# Reading an antibody interface, edit by edit

Our target was an archaeal protein containing an elongation factor Tu-type domain, and our binder was an antibody Fv.

Target sequence: MVYPGRLLYLKDHTFRAKGPAIVGMRVVAGRVHIGQRIMKLDGTPVGQIKSLRTRDSEDVKQGVEGDELAVAVRGPTVGRHIEELDEFYVDVPESHAKRLKNIELDSKEQEILDELIKLHRKENHFWGR

Starting design: VH: QVQLVQSGAEVKKPGSSVKVSCKASGYTFDLYNIHWVRQAPGQGLEWIGWIAPLDNYTEYNEKFKGKATITADESTNTAYMELSSLRSEDTAVYYCARQEFGRTLEYWGQGTLVTVSS VL: DIQMTQSPSTLSASVGDRVTITCRSSQSLLLSDGENYLEWYQQKPGKAPKLLIYKASNLESGVPARFSGSGSGTEFTLTISSLQPDDFATYYCFQYLKRPFTFGQGTKVEVK

Predicted structure:
């Protein structure tokens, strides 16, 4: 199950600009997991999370609210596709969004899900129904 | 524990160059930016620039472009700053410092005095 | 470039005094993430600077609780609630909002 998440690309935390981009991010709400795709807050696709590392350089599979992680993302180049202080949503697949409607989410997770549905419905009015 | 150990003091003649080293230990070198800061005798602190060691990605204070070159060697966990075309006004203590998530210069090297005199 | 101006340049004080140092930036240090990109450092002669306060008001681990930071935007304050012998030093504010990052000129706190 892919849960809602919101990430902030931290200032001055660019470790690798490309191939994959490796940058410092804070999980500002919800959660994030390796393998998930992320998008900008306007819905623009960004890429796929390849790895998450803690401050102690330990690989982890998931980040939760408040975590600050080195995030490897396949797809973007820093300065071209993403830049410092960009925020991202975890791109929840439509089938997962339908199932999440039957699950109690915290208020921040619910807000993210509502925004994802709104964004996707701009192109598909019935998305997530 | 996180440690930054810098190379020893240098006495140089005008027109020469110097390369100051900053050897890091106690953490994963490539995930933390290393900053360089100088302090001329009796003066305040000036930011020179920083490096992200993983990709040798650097940013410089424009004042020091052409004067300072910052590099890093992941294999030895060491950052370097080379100062070229030394002049007397380059006399200062040069510090390296490690950037930390959510704050900046938490861990500092002991400083390296570079003295430029004829 | 963002210019950082501290006042006073020198401060004479006694053990037990409340000490206040101000720092003014030429541009707001408050960013869209809700954080002020301002730090305070302590430096003693012959030693590297020591981080005291980050993001304007957060106390660094191991720093005594008598130190506090406040302010937002363009005006910031470092306060020492009851000065101790170990606190006679020079204090610098530092902005890390925009490159080049810049320090204030410093405030020397010395024995009265």
């Amino acid at each position: 199950m892919v849960y809602p998440g919101r990430l902030l690309y931290l200032k001055d935390h660019t470790f690798r600009a490309k191939g994959p981009a490796i940058v410092g991010m804070r999980v500002v709400a919800g959660r994030v997991h390796i393998g998930q795709r992320i998008m900008k807050l306007d819905g623009t696709p960004v890429g796929q999370i390849k790895s998450l590392r803690t401050r102690d350089s330990e690989d982890v599979k998931q980040g939760v609210e408040g975590d600050e992680l080195a995030v490897a993302v396949r797809g973007p180049t820093v300065g071209r596709h993403i830049e410092e202080l960009d925020e991202f949503y975890v791109d929840v697949p439509e089938s997962h969004a339908k199932r999440l409607k039957n699950i109690e989410l915290d208020s921040k997770e619910q807000e993210i899900l509502d925004e994802l549905i709104k964004l996707h419905r701009k192109e598909n009015h019935f998305w997530g129904r | 524990q996180v440690q930054l150990v810098q190379s020893g003091a240098e006495v140089k003649k005008p027109g020469s160059s110097v390369k100051v080293s900053c050897k890091a230990s106690g953490y994963t070198f490539d995930l933390y930016n290393i900053h360089w800061v100088r302090q001329a005798p009796g003066q305040g602190l000036e930011w020179i620039g920083w490096i992200a060691p993983l990709d040798n990605y650097t940013e410089y204070n424009e004042k020091f472009k052409g004067k300072a070159t910052i590099t890093a060697d992941e294999s030895t966990n060491t950052a370097y700053m080379e100062l070229s075309s030394l002049r007397s006004e380059d006399t200062a203590v040069y510090y390296c410092a490690r950037q930390e998530f959510g704050r900046t210069l938490e861990y500092w090297g002991q400083g390296t005095l570079v003295t430029v005199s004829s | 470039d963002i210019q950082m101006t501290q006042s006073p340049s020198t401060l004479s004080a006694s053990v037990g005094d409340r000490v206040t140092i101000t720092c003014r930036s030429s541009q707001s240090l408050l960013l869209s993430d809700g954080e002020n990109y301002l730090e305070w450092y302590q430096q003693k002669p012959g030693k590297a600077p020591k981080l005291l306060i980050y993001k304007a008001s957060n106390l660094e681990s191991g720093v005594p609780a008598r130190f506090s930071g406040s302010g937002s935007g363009t005006e910031f304050t470092l306060t020492i609630s009851s000065l101790q012998p170990d606190d006679f030093a020079t204090y610098y504010c530092f902005q890390y909002l925009k490159r080049p990052f810049t320090f204030g000129q410093g405030t020397k706190v010395e024995v009265k």

Residues are numbered sequentially along each chain. The target site took in a loop from L10 to A17, another from T54 to S57, and strand residues including I22, G24 and E68 to A70. All structures and binding outcomes here came from computation, and none from measurement. A script chose the edits, applying each set to the current lead.

## Trial 1

First came light-chain Y37N+Y96R, which left predicted affinity about as it was. In CDR-L1, the smaller asparagine only grazed target K11, where tyrosine had rested. In CDR-L3, arginine kept the backbone hydrogen bond to K11 and added a salt bridge to target D12. Gains and losses may have cancelled, and the starting design remained the current lead.

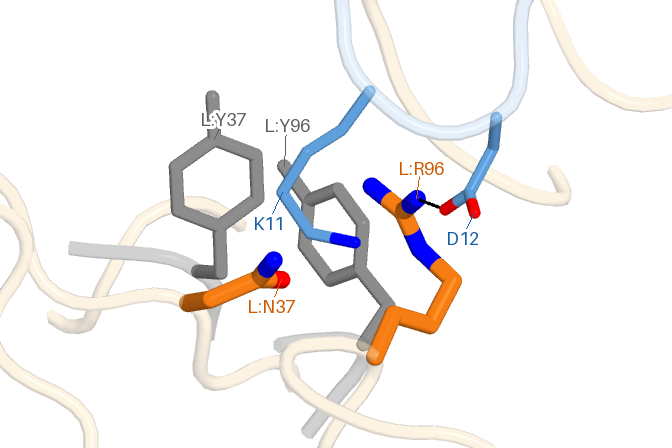
Light-chain Y37N+Y96R near target K11 and D12, with old side chains gray, new ones orange and target residues blue. Throughout, dashed lines are the polar contacts of just the one model drawn; only those that persist from model to model count as bonds in the text.

## Trial 2

Heavy-chain L54M+F101W made the design a far stronger predicted binder. In CDR-H3, phenylalanine had nestled among target H13, F15, R55, E68 and L69. Tryptophan kept those neighbours and also reached L10 and G24, suggesting that its larger ring filled spare room. In CDR-H2, methionine held target F15 and I22 but let go of R16. The pair became the current lead, though neither edit could take the credit alone.

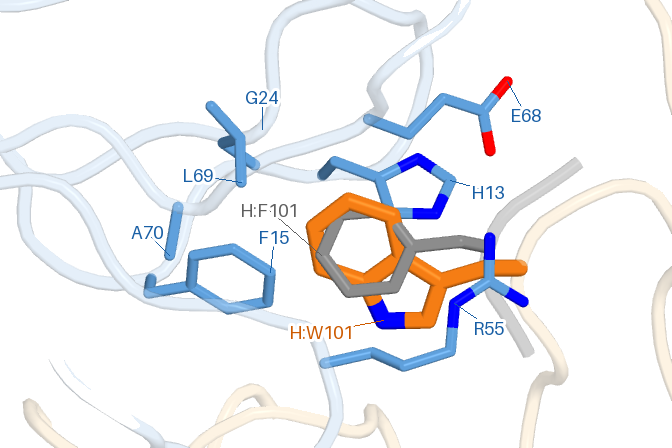
Heavy-chain F101W among target H13, F15, G24, R55, E68, L69 and A70.

## Trial 3

With heavy-chain D30Y and light-chain Y37N, the binder was expected to bind far less tightly, and both were dropped. The CDR-H1 aspartate had formed a salt bridge with target R53, which a bulky, neutral tyrosine cannot make. Y37N had been tolerated in trial 1, so suspicion fell on D30Y, but the variant could not be placed reliably enough to check.

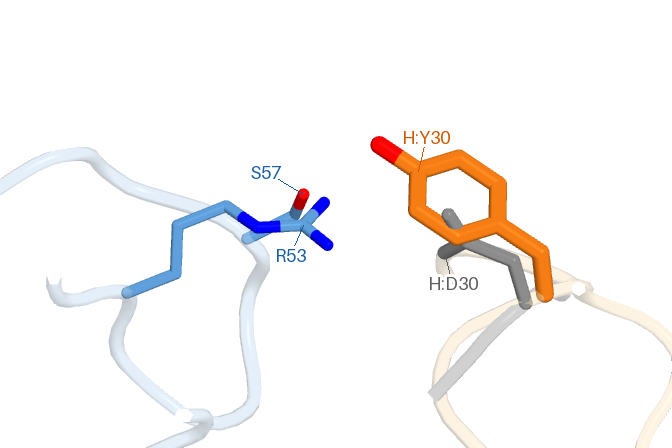
Heavy-chain D30Y, laid onto the earlier design's pose, near target R53 and S57.

## Trial 4

With heavy-chain Y32R+N33H, both in CDR-H1, predicted binding came out stronger than for the current lead, and we carried the pair forward. Arginine kept tyrosine's hydrogen bond to the backbone of target R55 and added a salt bridge to D56, perhaps offsetting the nearby positive charge of R55. Histidine traded asparagine's hydrogen bond to the target D12 backbone for one to the T14 backbone, and leaned against F15.

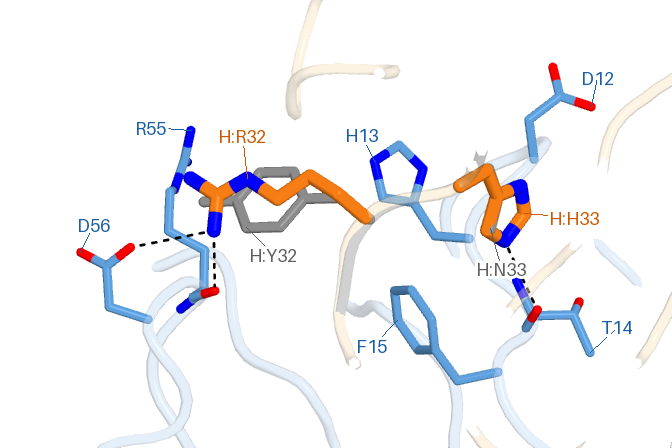
Heavy-chain Y32R+N33H beside target D12 to F15, R55 and D56.

## Trial 5

Next, heavy-chain W101T and light-chain L31T sharply weakened predicted affinity, and the current lead stood. Tryptophan had filled the pocket around target F15, while the CDR-L1 leucine had touched target L85. Threonine is smaller and more polar than either, so lost hydrophobic contact was a plausible cause, although no dependable pose emerged.

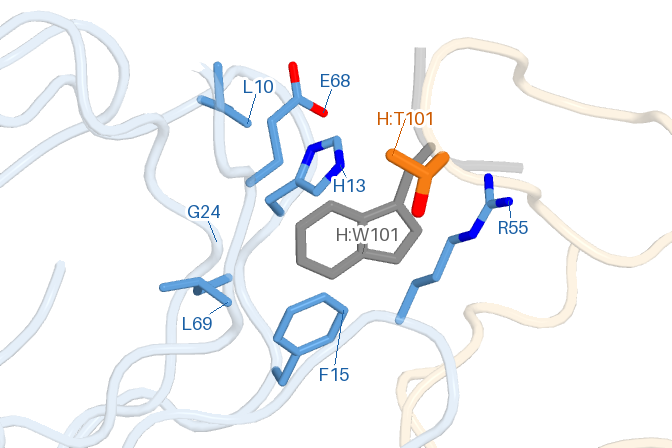
Heavy-chain W101T with target L10, H13, F15, G24, R55, E68 and L69.

## Trial 6

Heavy-chain Y57K+E106D left the design a stronger predicted binder, and it became the current lead. In CDR-H2, lysine gave up tyrosine's contact with target T14, and CDR-H3 position 106 had no lasting target contact either way. These residues' own contacts therefore did not explain the gain.

The effect may have been indirect. Heavy-chain W50 now met target D12, heavy-chain M54 reached target R16, and heavy-chain D55 bonded to the target A17 backbone. Heavy-chain D30 lost its salt bridge, which was apparently dispensable.

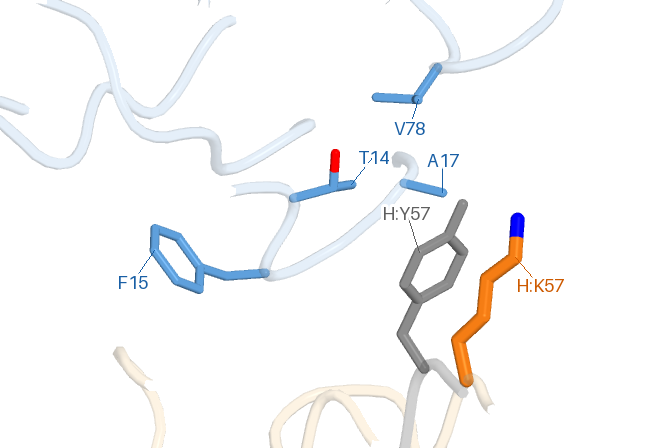
Heavy-chain Y57K with target T14, F15, A17 and V78.

## Trial 7

With heavy-chain W50R and light-chain F101Y, the binder was expected to bind about as tightly, so neither was kept. In CDR-H2, arginine replaced tryptophan's contact with target D12 by a salt bridge. In CDR-L3, tyrosine hydrogen-bonded to target K11 and D12, which phenylalanine had only brushed. Polar groups must shed water to pair up, which may be why the new bonds brought no net gain.

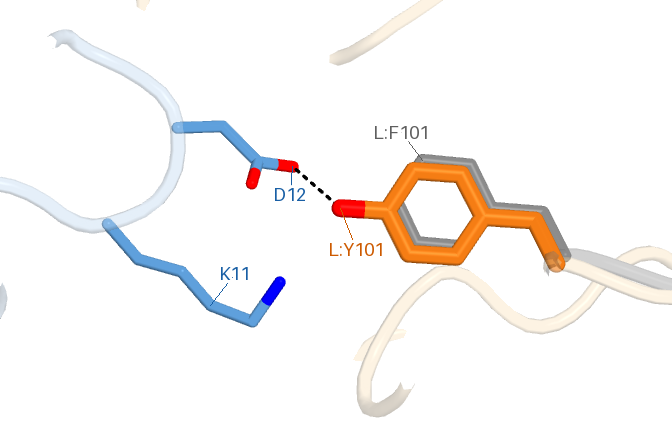
Light-chain F101Y beside target K11 and D12.

## Trial 8

With heavy-chain E100P and light-chain Y96L, modelled binding came out far weaker, and we kept the current lead. Proline removed the CDR-H3 salt bridge to target R55, and may have constrained the loop right beside heavy-chain W101. Leucine preserved the backbone bond to target K11, as arginine had earlier. That made proline the likelier cause, though it was not tested alone.

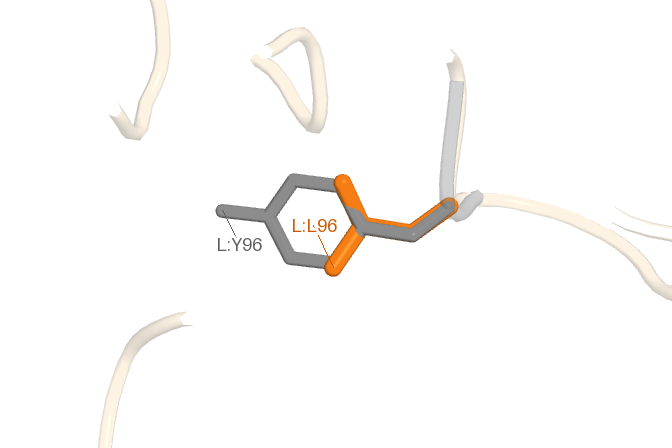
Light-chain Y96L, with no target residue close enough to be drawn.

## Trial 9

Heavy-chain R32H+W101P greatly reduced predicted affinity and was set aside. Histidine lost arginine's salt bridge to target D56 and its bond to the R55 backbone, making only glancing contact with F15 and R55. Proline retained just target H13 from tryptophan's pocket. Either loss could have been costly.

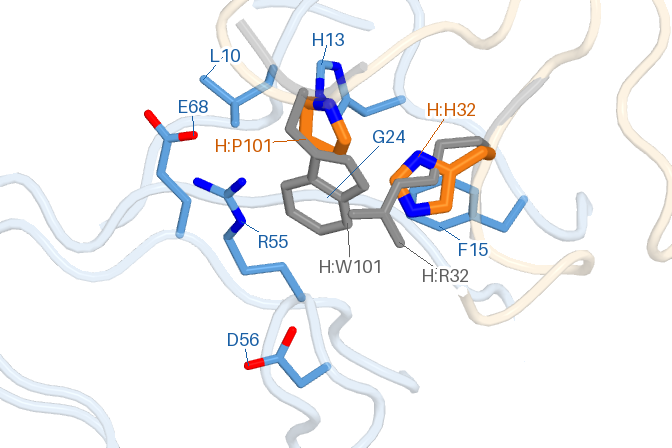
Heavy-chain R32H+W101P with target L10, H13, F15, G24, R55, D56 and E68.

## Trial 10

Heavy-chain D55Y and light-chain L31T left the design a weaker predicted binder, so the current lead stayed. In CDR-H2, tyrosine lay against target R16 and I22, but lacked aspartate's hydrogen bond to the A17 backbone and its negative charge beside R16. Threonine kept target L85 but lost K11. Light-chain L31T evidently did not prevent docking here, which pointed toward heavy-chain W101T in trial 5.

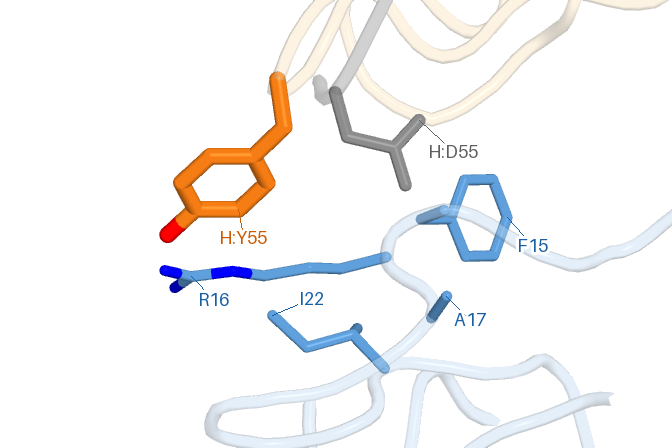
Heavy-chain D55Y near target F15, R16, A17 and I22.

## Trial 11

With heavy-chain L31K and light-chain L31D, the binder was expected to bind much less tightly, and both were discarded. The heavy-chain leucine had sat against target F15, R55, S57 and A70, and the light-chain leucine against K11 and L85. No trustworthy pose was found, but putting charges against these partly hydrophobic surfaces was probably costly, especially a lysine near target R55.

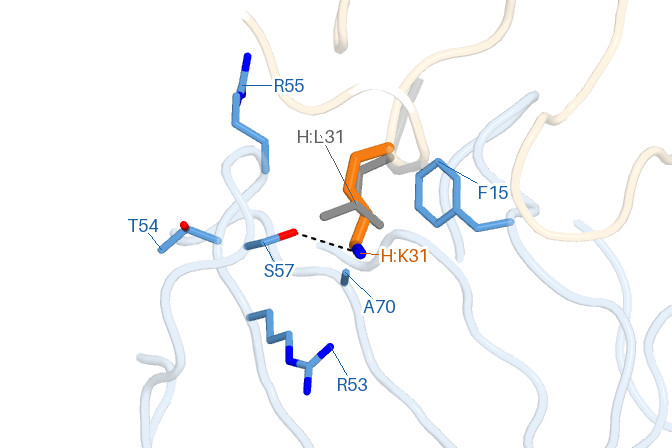
Heavy-chain L31K with target F15, R53, T54, R55, S57 and A70.

## Trial 12

With heavy-chain T28A and light-chain L97A, predicted binding came out about equal to the current lead, which we retained. In CDR-H1, alanine still touched target D56 but lost threonine's hydrogen bond to that residue's backbone and its contact with S57. In CDR-L3, the backbone bond to target K11 survived. Neither original side chain seemed essential.

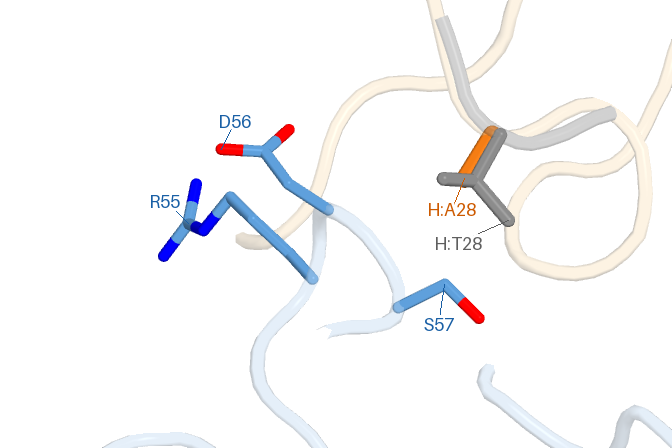
Heavy-chain T28A near target R55, D56 and S57.

## Trial 13

Heavy-chain W50H+D55L weakened predicted affinity by a wide margin and was not adopted. Histidine lost tryptophan's contact with target D12 without gaining the salt bridge that arginine had made. Leucine touched target R16 and A17 but, like tyrosine before it, lacked the hydrogen bond to the A17 backbone. That suggested the aspartate mattered, though histidine may have shared the blame.

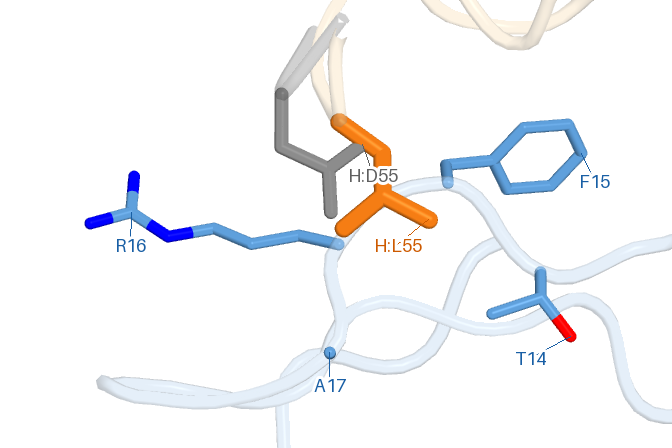
Heavy-chain D55L beside target T14, F15, R16 and A17.

## Trial 14

Heavy-chain W50K and light-chain R99K left the design a roughly equal predicted binder, and the current lead was unchanged. The heavy-chain lysine exchanged ring contact with target D12 for a salt bridge, while the CDR-L3 lysine preserved arginine's bridge to that same residue. Once again, adding positive charge around D12 brought no evident benefit.

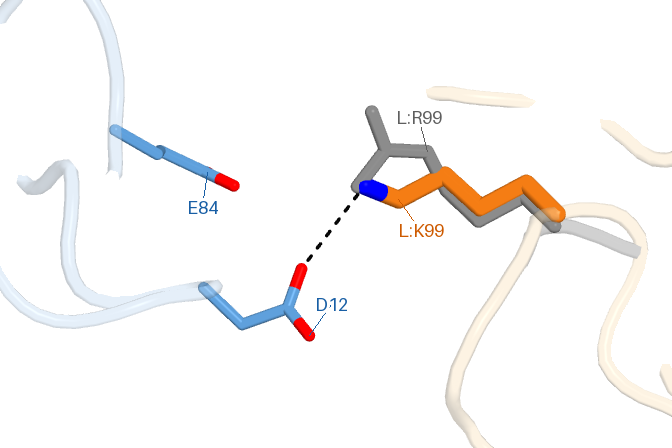
Light-chain R99K with target D12 and E84.

## Trial 15

With heavy-chain W101F and light-chain L97W, the binder was expected to bind less tightly, and neither was kept. Phenylalanine lost tryptophan's reach to target L10, G24 and A70, while the light-chain backbone bond to target K11 persisted. This echoed trial 2 in reverse, supporting a preference for the larger ring, although the light-chain edit could have contributed.

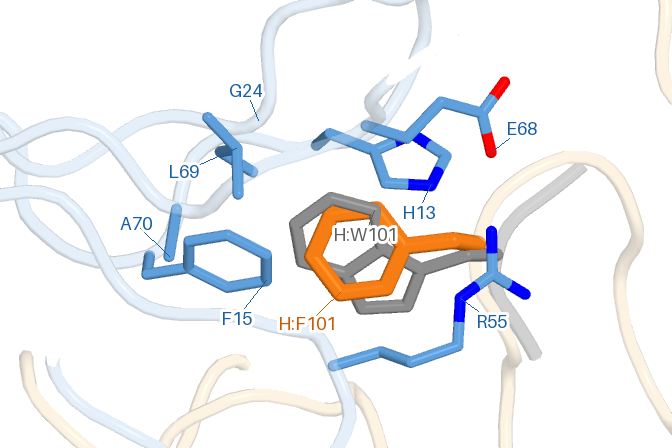
Heavy-chain W101F among target H13, F15, G24, R55, E68, L69 and A70.

## What the target wants

The best design overall came from trial 6, carrying heavy-chain Y32R+N33H+L54M+Y57K+F101W+E106D and the original light chain. Its interface was modelled with confidence, and it was predicted to bind far more strongly than the start.

Final design: VH: QVQLVQSGAEVKKPGSSVKVSCKASGYTFDLRHIHWVRQAPGQGLEWIGWIAPMDNKTEYNEKFKGKATITADESTNTAYMELSSLRSEDTAVYYCARQEWGRTLDYWGQGTLVTVSS VL: DIQMTQSPSTLSASVGDRVTITCRSSQSLLLSDGENYLEWYQQKPGKAPKLLIYKASNLESGVPARFSGSGSGTEFTLTISSLQPDDFATYYCFQYLKRPFTFGQGTKVEVK

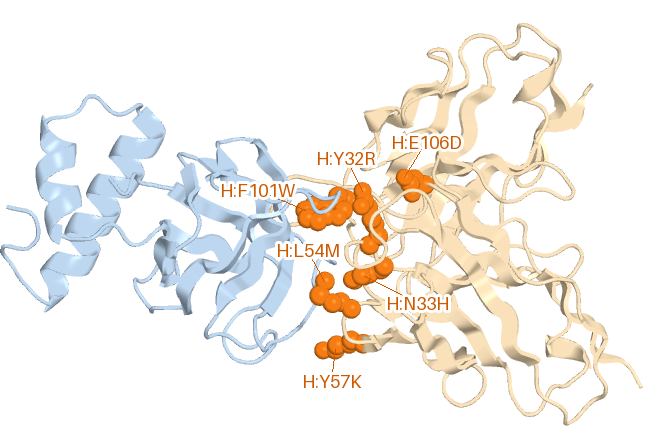
The final complex, with the target pale blue, the binder pale orange and side chains that differ from the start as orange spheres.

Since edits came in pairs, preferences at single positions remained inferences. The predictions favored a large aromatic, preferably tryptophan, at heavy-chain 101, filling the pocket around target H13, F15 and L69. They favored hydrophobic support from heavy-chain L31 and M54 and light-chain L31. Around that core, they favored heavy-chain R32 pairing with target D56, heavy-chain E100 with target R55, and heavy-chain H33 and D55 bonding to the backbones of target T14 and A17, respectively.

Light-chain 96 and 97 held target K11 through backbone bonds. Near target D12, heavy-chain 50 accepted tryptophan, arginine or lysine, and light-chain 99 either arginine or lysine, but extra salt bridges earned nothing. The predictions argued against shrinking heavy-chain 101, placing proline at heavy-chain 100 or 101, charging the two leucines at position 31, and putting tyrosine at heavy-chain 30 or a hydrophobic side chain at heavy-chain 55.